User: The target is the archaeal large ribosomal subunit protein uL23.

Target sequence: MSIETFAILKHPLTTEKNVKLMQNENKLVFVVDRRASKIEIKKAAEELFKIKITKINTCILPSGKKKAYLKLSAETPAIDVATQLGLL

Starting minibinder: PPHLTEDQREDIVLEIIDLAAELVKNGPDQRAIDRVKELIRMVGHNPATRRELRLVLRQIGKFAEGEVAEYIQEFLEILEAAQ

Backbone model:
């Protein structure tokens, strides 16, 4: 794991709406490098947090920021991951 | 503290991350260090932002050595003092 991984994954989002996504859709939300592909985002997140990601959706906001919605496997509750990371 | 929107706090967090990563890659730079400290003081009162930054700074700190590792630890101390 290298510092370049943080060039791809910037930071998580843990506001109320993002906590609801953890609970209801088993998703974690990150701000990521605007140029990062879904493949790069998946690899970086799986290496950094030791999780399995089954689906990634991304969007670019009017501000130019890119958000990634990381769907985790059913056996890996997003709430539990966030709790282990100290985000909750 | 100034009234910051969620989007403004996110922009500040991104700047902190970029500067901290640059310190790890390129070594100490006093302007960058001072800027990170200023930025943490602007957003560290927000509980969710504090938790997000704690994770990120701890992870970046794993790649830091010597003087830079000491500065990353100082950033974490400033962050926790904002509680």
């Amino acid at each position: 794991m290298s510092i370049e991984t943080f060039a791809i994954l910037k930071h998580p989002l843990t506001t109320e709406k993002n906590v609801k996504l953890m609970q209801n859709e088993n998703k974690l939300v990150f701000v990521v490098d605007r140029r990062a592909s879904k493949i790069e985002i998946k690899k970086a997140a799986e290496e950094l947090f030791k999780i399995k990601i089954t689906k990634i959706n991304t969007c670019i906001l009017p501000s130019g920021k890119k958000k990634a919605y990381l769907k985790l496997s059913a056996e890996t509750p997003a709430i539990d991951v966030a709790t282990q990371l100290g985000l909750l | 503290p100034p009234h910051l929107t969620e989007d403004q706090r996110e922009d500040i967090v991104l700047e902190i991350i970029d500067l901290a990563a640059e310190l790890v890659k390129n070594g100490p730079d006093q302007r960058a260090i001072d800027r990170v400290k200023e930025l943490i003081r602007m957003v560290g009162h927000n509980p969710a932002t504090r938790r997000e930054l704690r994770l990120v700074l701890r992870q970046i700190g794993k790649f830091a050595e010597g003087e830079v590792a000491e500065y990353i630890q100082e950033f974490l101390e400033i962050l926790e003092a904002a509680q």

Reply: Every structure and every shift in binding here is a prediction, not a measurement.

User: In the starting binder, Phe63 on helix 3 rests against the target's Met1, Ser2, Ile3 and Phe6. Does F63N bind more poorly, as my colleague thinks?

Reply: Yes, predicted binding is weaker. No reliable bound structure emerges, but a small polar amide probably cannot cover this largely nonpolar patch as the ring does. The start remains the running best.

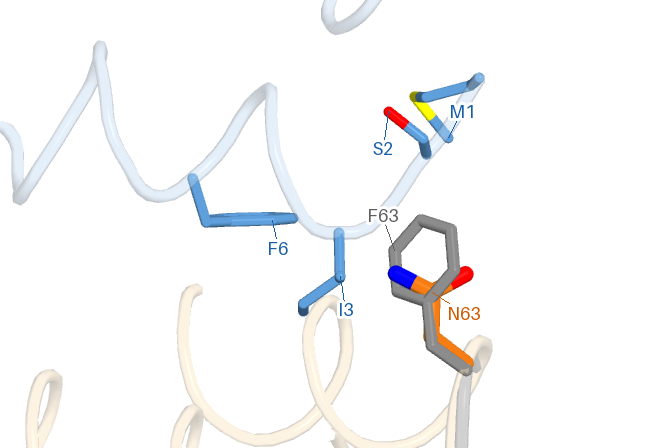
F63N overlaid on the earlier pose, with the old side chain gray, the new one orange, and target Met1, Ser2, Ile3 and Phe6 blue. Here and below, any dashes link polar atoms that lie close in one sampled model; the text goes by what most predictions agree on, which may be fewer bonds.

User: The binder's Ile60, a turn earlier, touches target Phe6. How would I60V change the interaction?

Reply: Predicted binding stays about the same. Valine still meets Phe6, so the missing methyl group seems dispensable, and binder Arg51 picks up target Leu88. Ile60 stays.

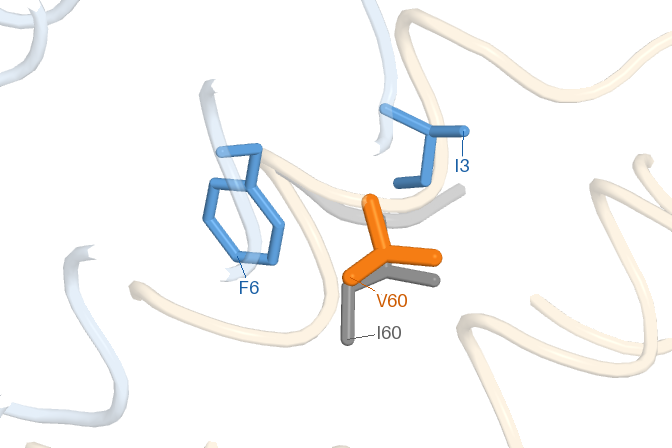
I60V beside target Ile3 and Phe6.

User: Arg51, on binder helix 3, lies against target Leu87 and hydrogen-bonds to its backbone. What is the expected affinity change for R51E?

Reply: A decrease. The variant's placement is uncertain, but glutamate is shorter and cannot donate a hydrogen bond to a backbone carbonyl, which may explain the loss.

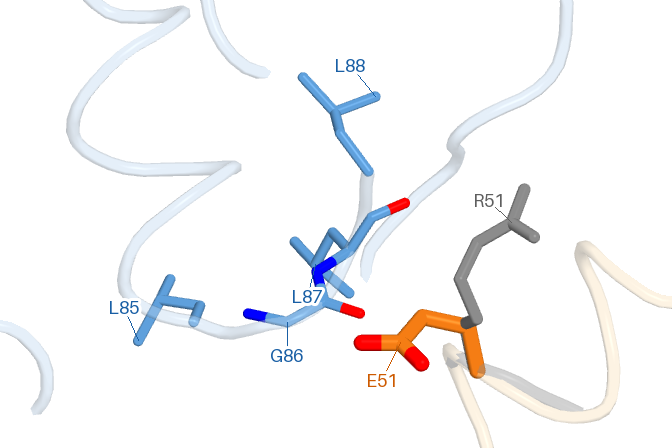
R51E superimposed on the earlier pose, near target Leu85, Gly86, Leu87 and Leu88.

User: Gln59, on binder helix 3, contacts target Phe6. If I drop Q59M from the panel, do I miss a better binder?

Reply: Yes, keep it: it is predicted to bind better and becomes the running best. Met59 retains Phe6 and reaches target Leu48, while binder Arg51 adds target Leu88. A flexible nonpolar chain likely suits these hydrophobic neighbours better than an amide.

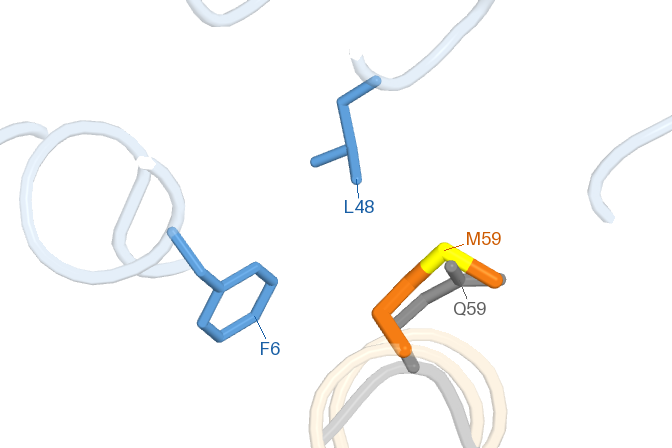
Q59M with target Phe6 and Leu48.

User: F63R replaces the binder ring that covers target Met1, Ser2, Ile3 and Phe6. Can this design out-bind the running best?

Reply: No, it falls far short in the predictions, with no dependable bound arrangement. Arginine has bulk, but burying its charge against this patch is probably costly.

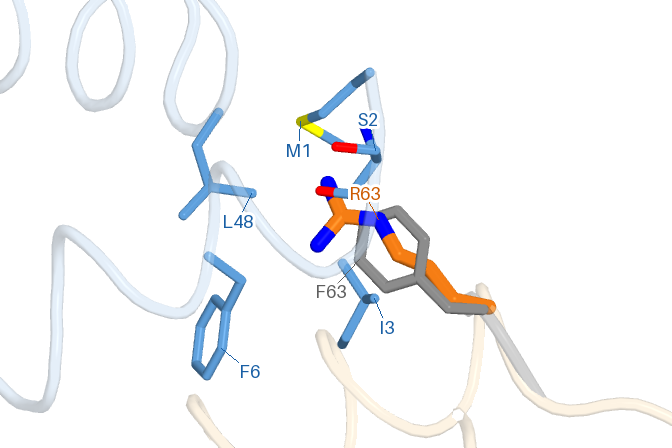
F63R laid over the earlier pose, with target Met1, Ser2, Ile3, Phe6 and Leu48.

User: Glu6, on binder helix 1, only grazes target Thr15 in the running best. My colleague thinks E6T binds more poorly. Is that true?

Reply: Yes, computed binding is much weaker, and the complex is poorly defined. So faint a contact does not explain so large a loss.

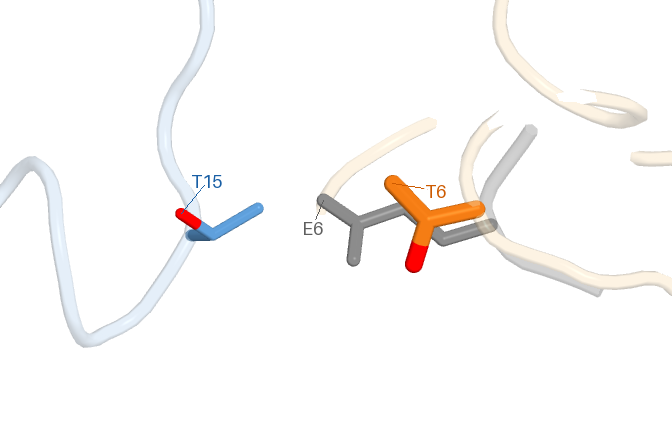
E6T next to target Thr15.

User: The binder's Met59 leans on target Phe6 and Leu48. What would M59N do to the interaction?

Reply: It is predicted to weaken it greatly. The new contacts are uncertain, but asparagine is likely too short and polar to span those hydrophobic side chains.

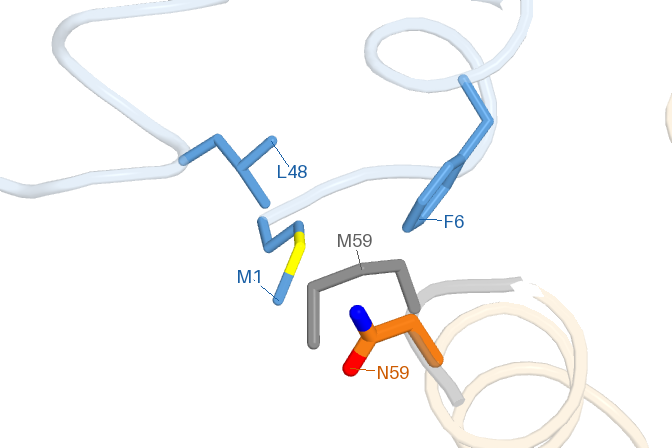
M59N among target Met1, Phe6 and Leu48.

User: Binder Arg51 now touches target Leu87 and Leu88, with its hydrogen bond to the Leu87 backbone intact. What affinity change is expected for R51L?

Reply: A large decrease, with no trustworthy placement. Leucine matches its nonpolar neighbours, but like glutamate it has no side-chain donor, suggesting that arginine's reach and hydrogen bond matter.

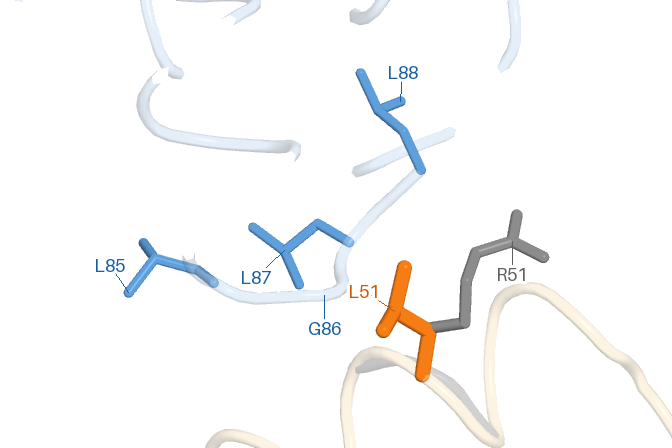
R51L overlaid on the earlier pose, beside target Leu85 through Leu88.

User: Asp11, on binder helix 1, forms a salt bridge with target Lys65. I'm tempted to skip D11P. Would I miss a better binder?

Reply: No, drop it; predicted binding declines steeply, and no clear complex forms in the model. Proline removes the charge and probably distorts the helix, and this design cannot separate those effects.

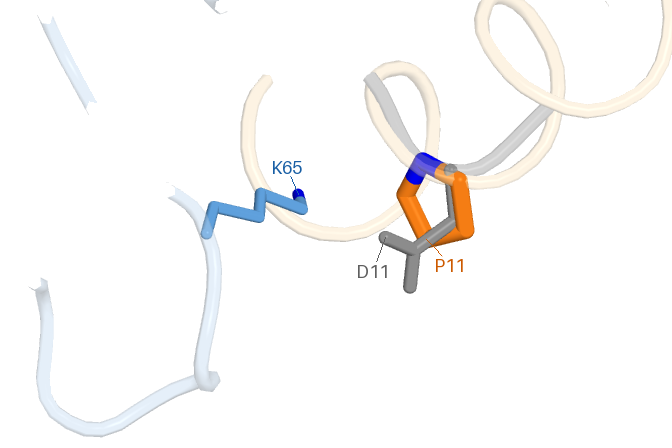
D11P placed on the earlier pose, with target Lys65.

User: Glu52, on binder helix 3, sits against target Pro12 and Thr14, hydrogen-bonding to the threonine's backbone and side chain. Can E52Y beat the running best?

Reply: No, its modelled binding is far weaker and its position unresolved. A carboxylate can accept hydrogen bonds through both oxygens, an arrangement that a bulky phenol probably cannot reproduce on this loop.

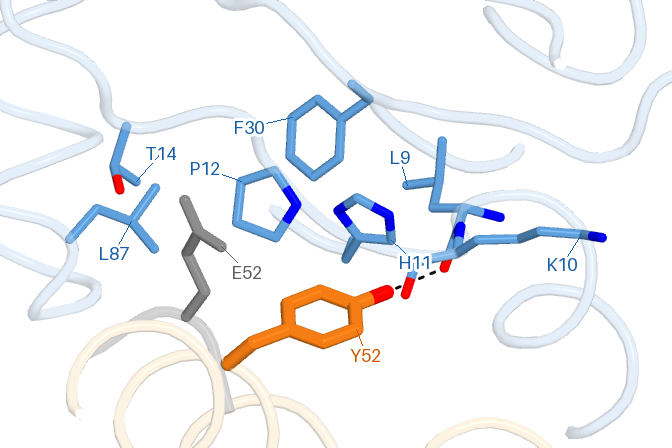
E52Y amid target residues including His11, Pro12, Thr14 and Leu87.

User: M59V alters the binder's contact with target Phe6 and Leu48. My colleague expects poorer binding than the running best. Do you agree?

Reply: Yes, it is predicted to be much poorer, without a reliable bound structure. Valine is nonpolar but short and branched. Taken with asparagine, it suggests that this position needs length as well as hydrophobicity.

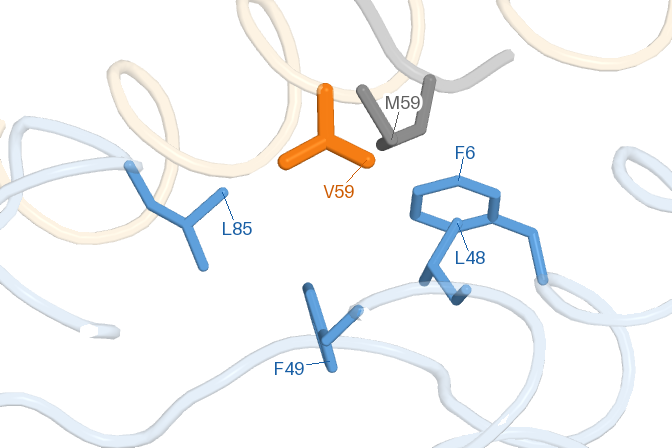
M59V facing target Phe6, Leu48, Phe49 and Leu85.

User: Ile17, on binder helix 1, lies against target Lys10 and His11. How would I17K affect the interaction?

Reply: It would weaken it, according to the prediction. Where the new lysine settles is unclear, but it likely trades nonpolar packing for repulsion from target Lys10.

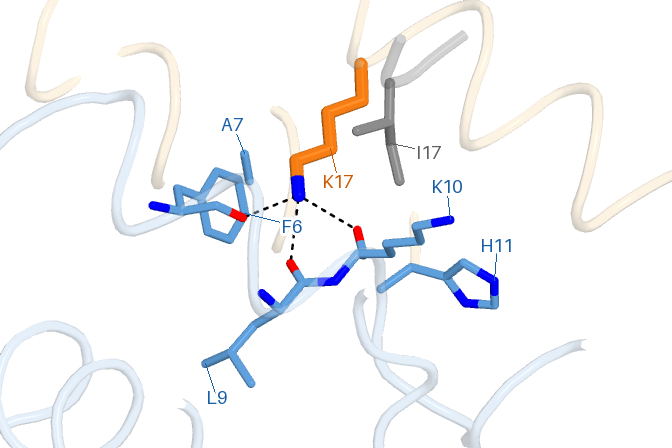
I17K near target Phe6, Ala7, Leu9, Lys10 and His11.

User: Leu14, on the same binder helix, contacts target Lys10, His11, Val31 and Lys65. What is the expected affinity change for L14A?

Reply: A large increase, making Q59M+L14A the running best. Ala14 only brushes Lys10 and His11, and binder Ile17 loses His11. However, binder Glu6 gains a salt bridge to target Lys17, binder Glu10 a backbone hydrogen bond with target His11, and binder Met59 a contact with target Phe49. The smaller side chain may let the whole binder seat more comfortably: a residue with many neighbours can also be crowding them.

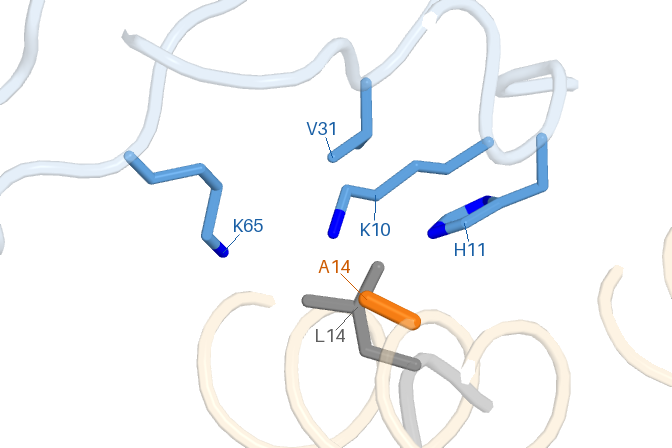
L14A with target Lys10, His11, Val31 and Lys65.

User: The adjacent binder residue, Val13, touches target His11. Would leaving out V13S mean missing a better binder?

Reply: Yes, keep it; predicted binding improves, and V13S joins the running best. Ser13 still touches His11, and binder Ala14 gains a backbone hydrogen bond with that histidine, while binder Arg51 loses target Leu88. A smaller, polar neighbour plausibly lets the histidine settle against helix 1.

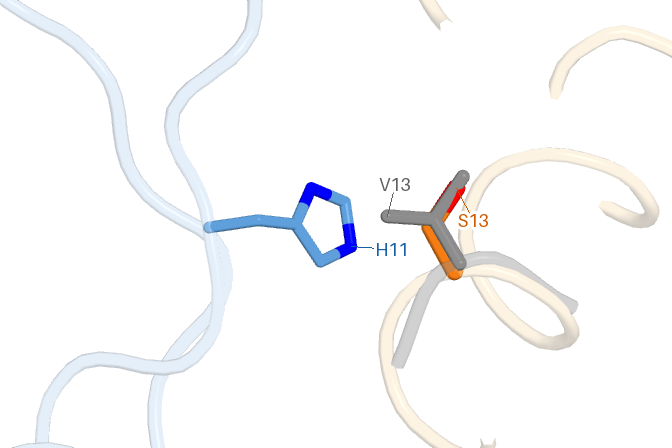
V13S beside target His11.

User: Binder Phe63 still covers target Met1, Ser2, Ile3 and Phe6. Can F63Q out-bind the running best?

Reply: No, it is predicted to fall short. Gln63 keeps only Ile3, and binder Lys25 no longer packs against target Glu4. As with asparagine and arginine, a polar side chain seems a poor substitute for the broad ring.

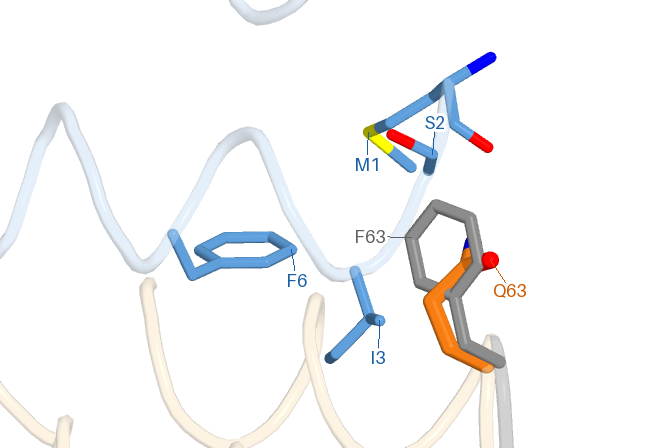
F63Q against target Met1, Ser2, Ile3 and Phe6.

User: Ala48, on binder helix 3, hardly reaches target Thr14 and Thr15. Is A48S a poorer binder, as my colleague suspects?

Reply: No, predicted binding is comparable. Serine stays just as peripheral, so its hydroxyl probably adds little, although binder Arg51 regains target Leu88. Ala48 stays.

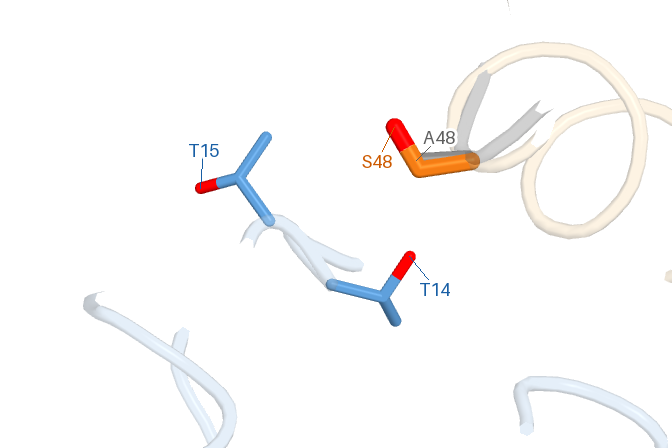
A48S near target Thr14 and Thr15.

User: Which design is best overall?

Reply: V13S+L14A+Q59M, which has a confidently modelled interface and is predicted to bind far better than the start.

Its sequence: PPHLTEDQREDISAEIIDLAAELVKNGPDQRAIDRVKELIRMVGHNPATRRELRLVLRMIGKFAEGEVAEYIQEFLEILEAAQ

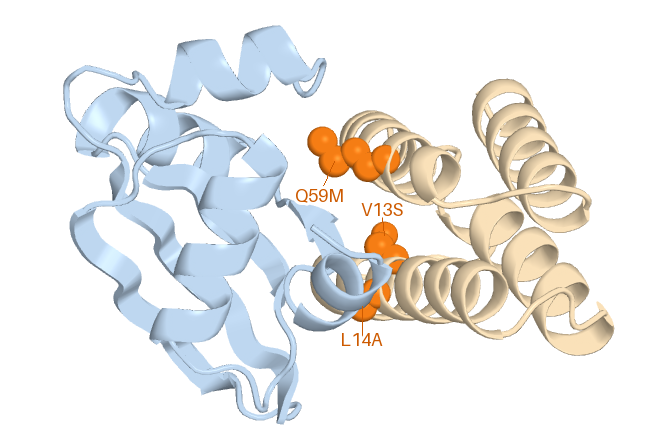
The whole final complex, with the target pale blue, the binder pale orange, and the side chains of V13S+L14A+Q59M as orange spheres.

User: What does this target want from a binder?

Reply: On binder helix 3, the predictions favor nonpolar side chains with reach: methionine at 59 for target Phe6, Leu48 and Phe49, and phenylalanine at 63 for the target's N-terminal patch. Position 60 accepts isoleucine or valine. They also favor Arg51 and Glu52 as hydrogen-bonding anchors to target Leu87 and Thr14, respectively.

On binder helix 1, they favor small residues at 13 and 14 around target His11, and isoleucine at 17. Acidic side chains complement the lysines nearby: binder Asp7, Glu10 and Asp11 pair with target Lys65, and binder Asp18 with target Lys10, though of these only Asp11 is varied. Binder Glu6 is also preferred over threonine.

In the binder, the predictions argue against short side chains at 59, polar ones at 63, leucine's bulk at 14, lysine at 17, proline at 11, and giving up the hydrogen bonds at 51 or 52.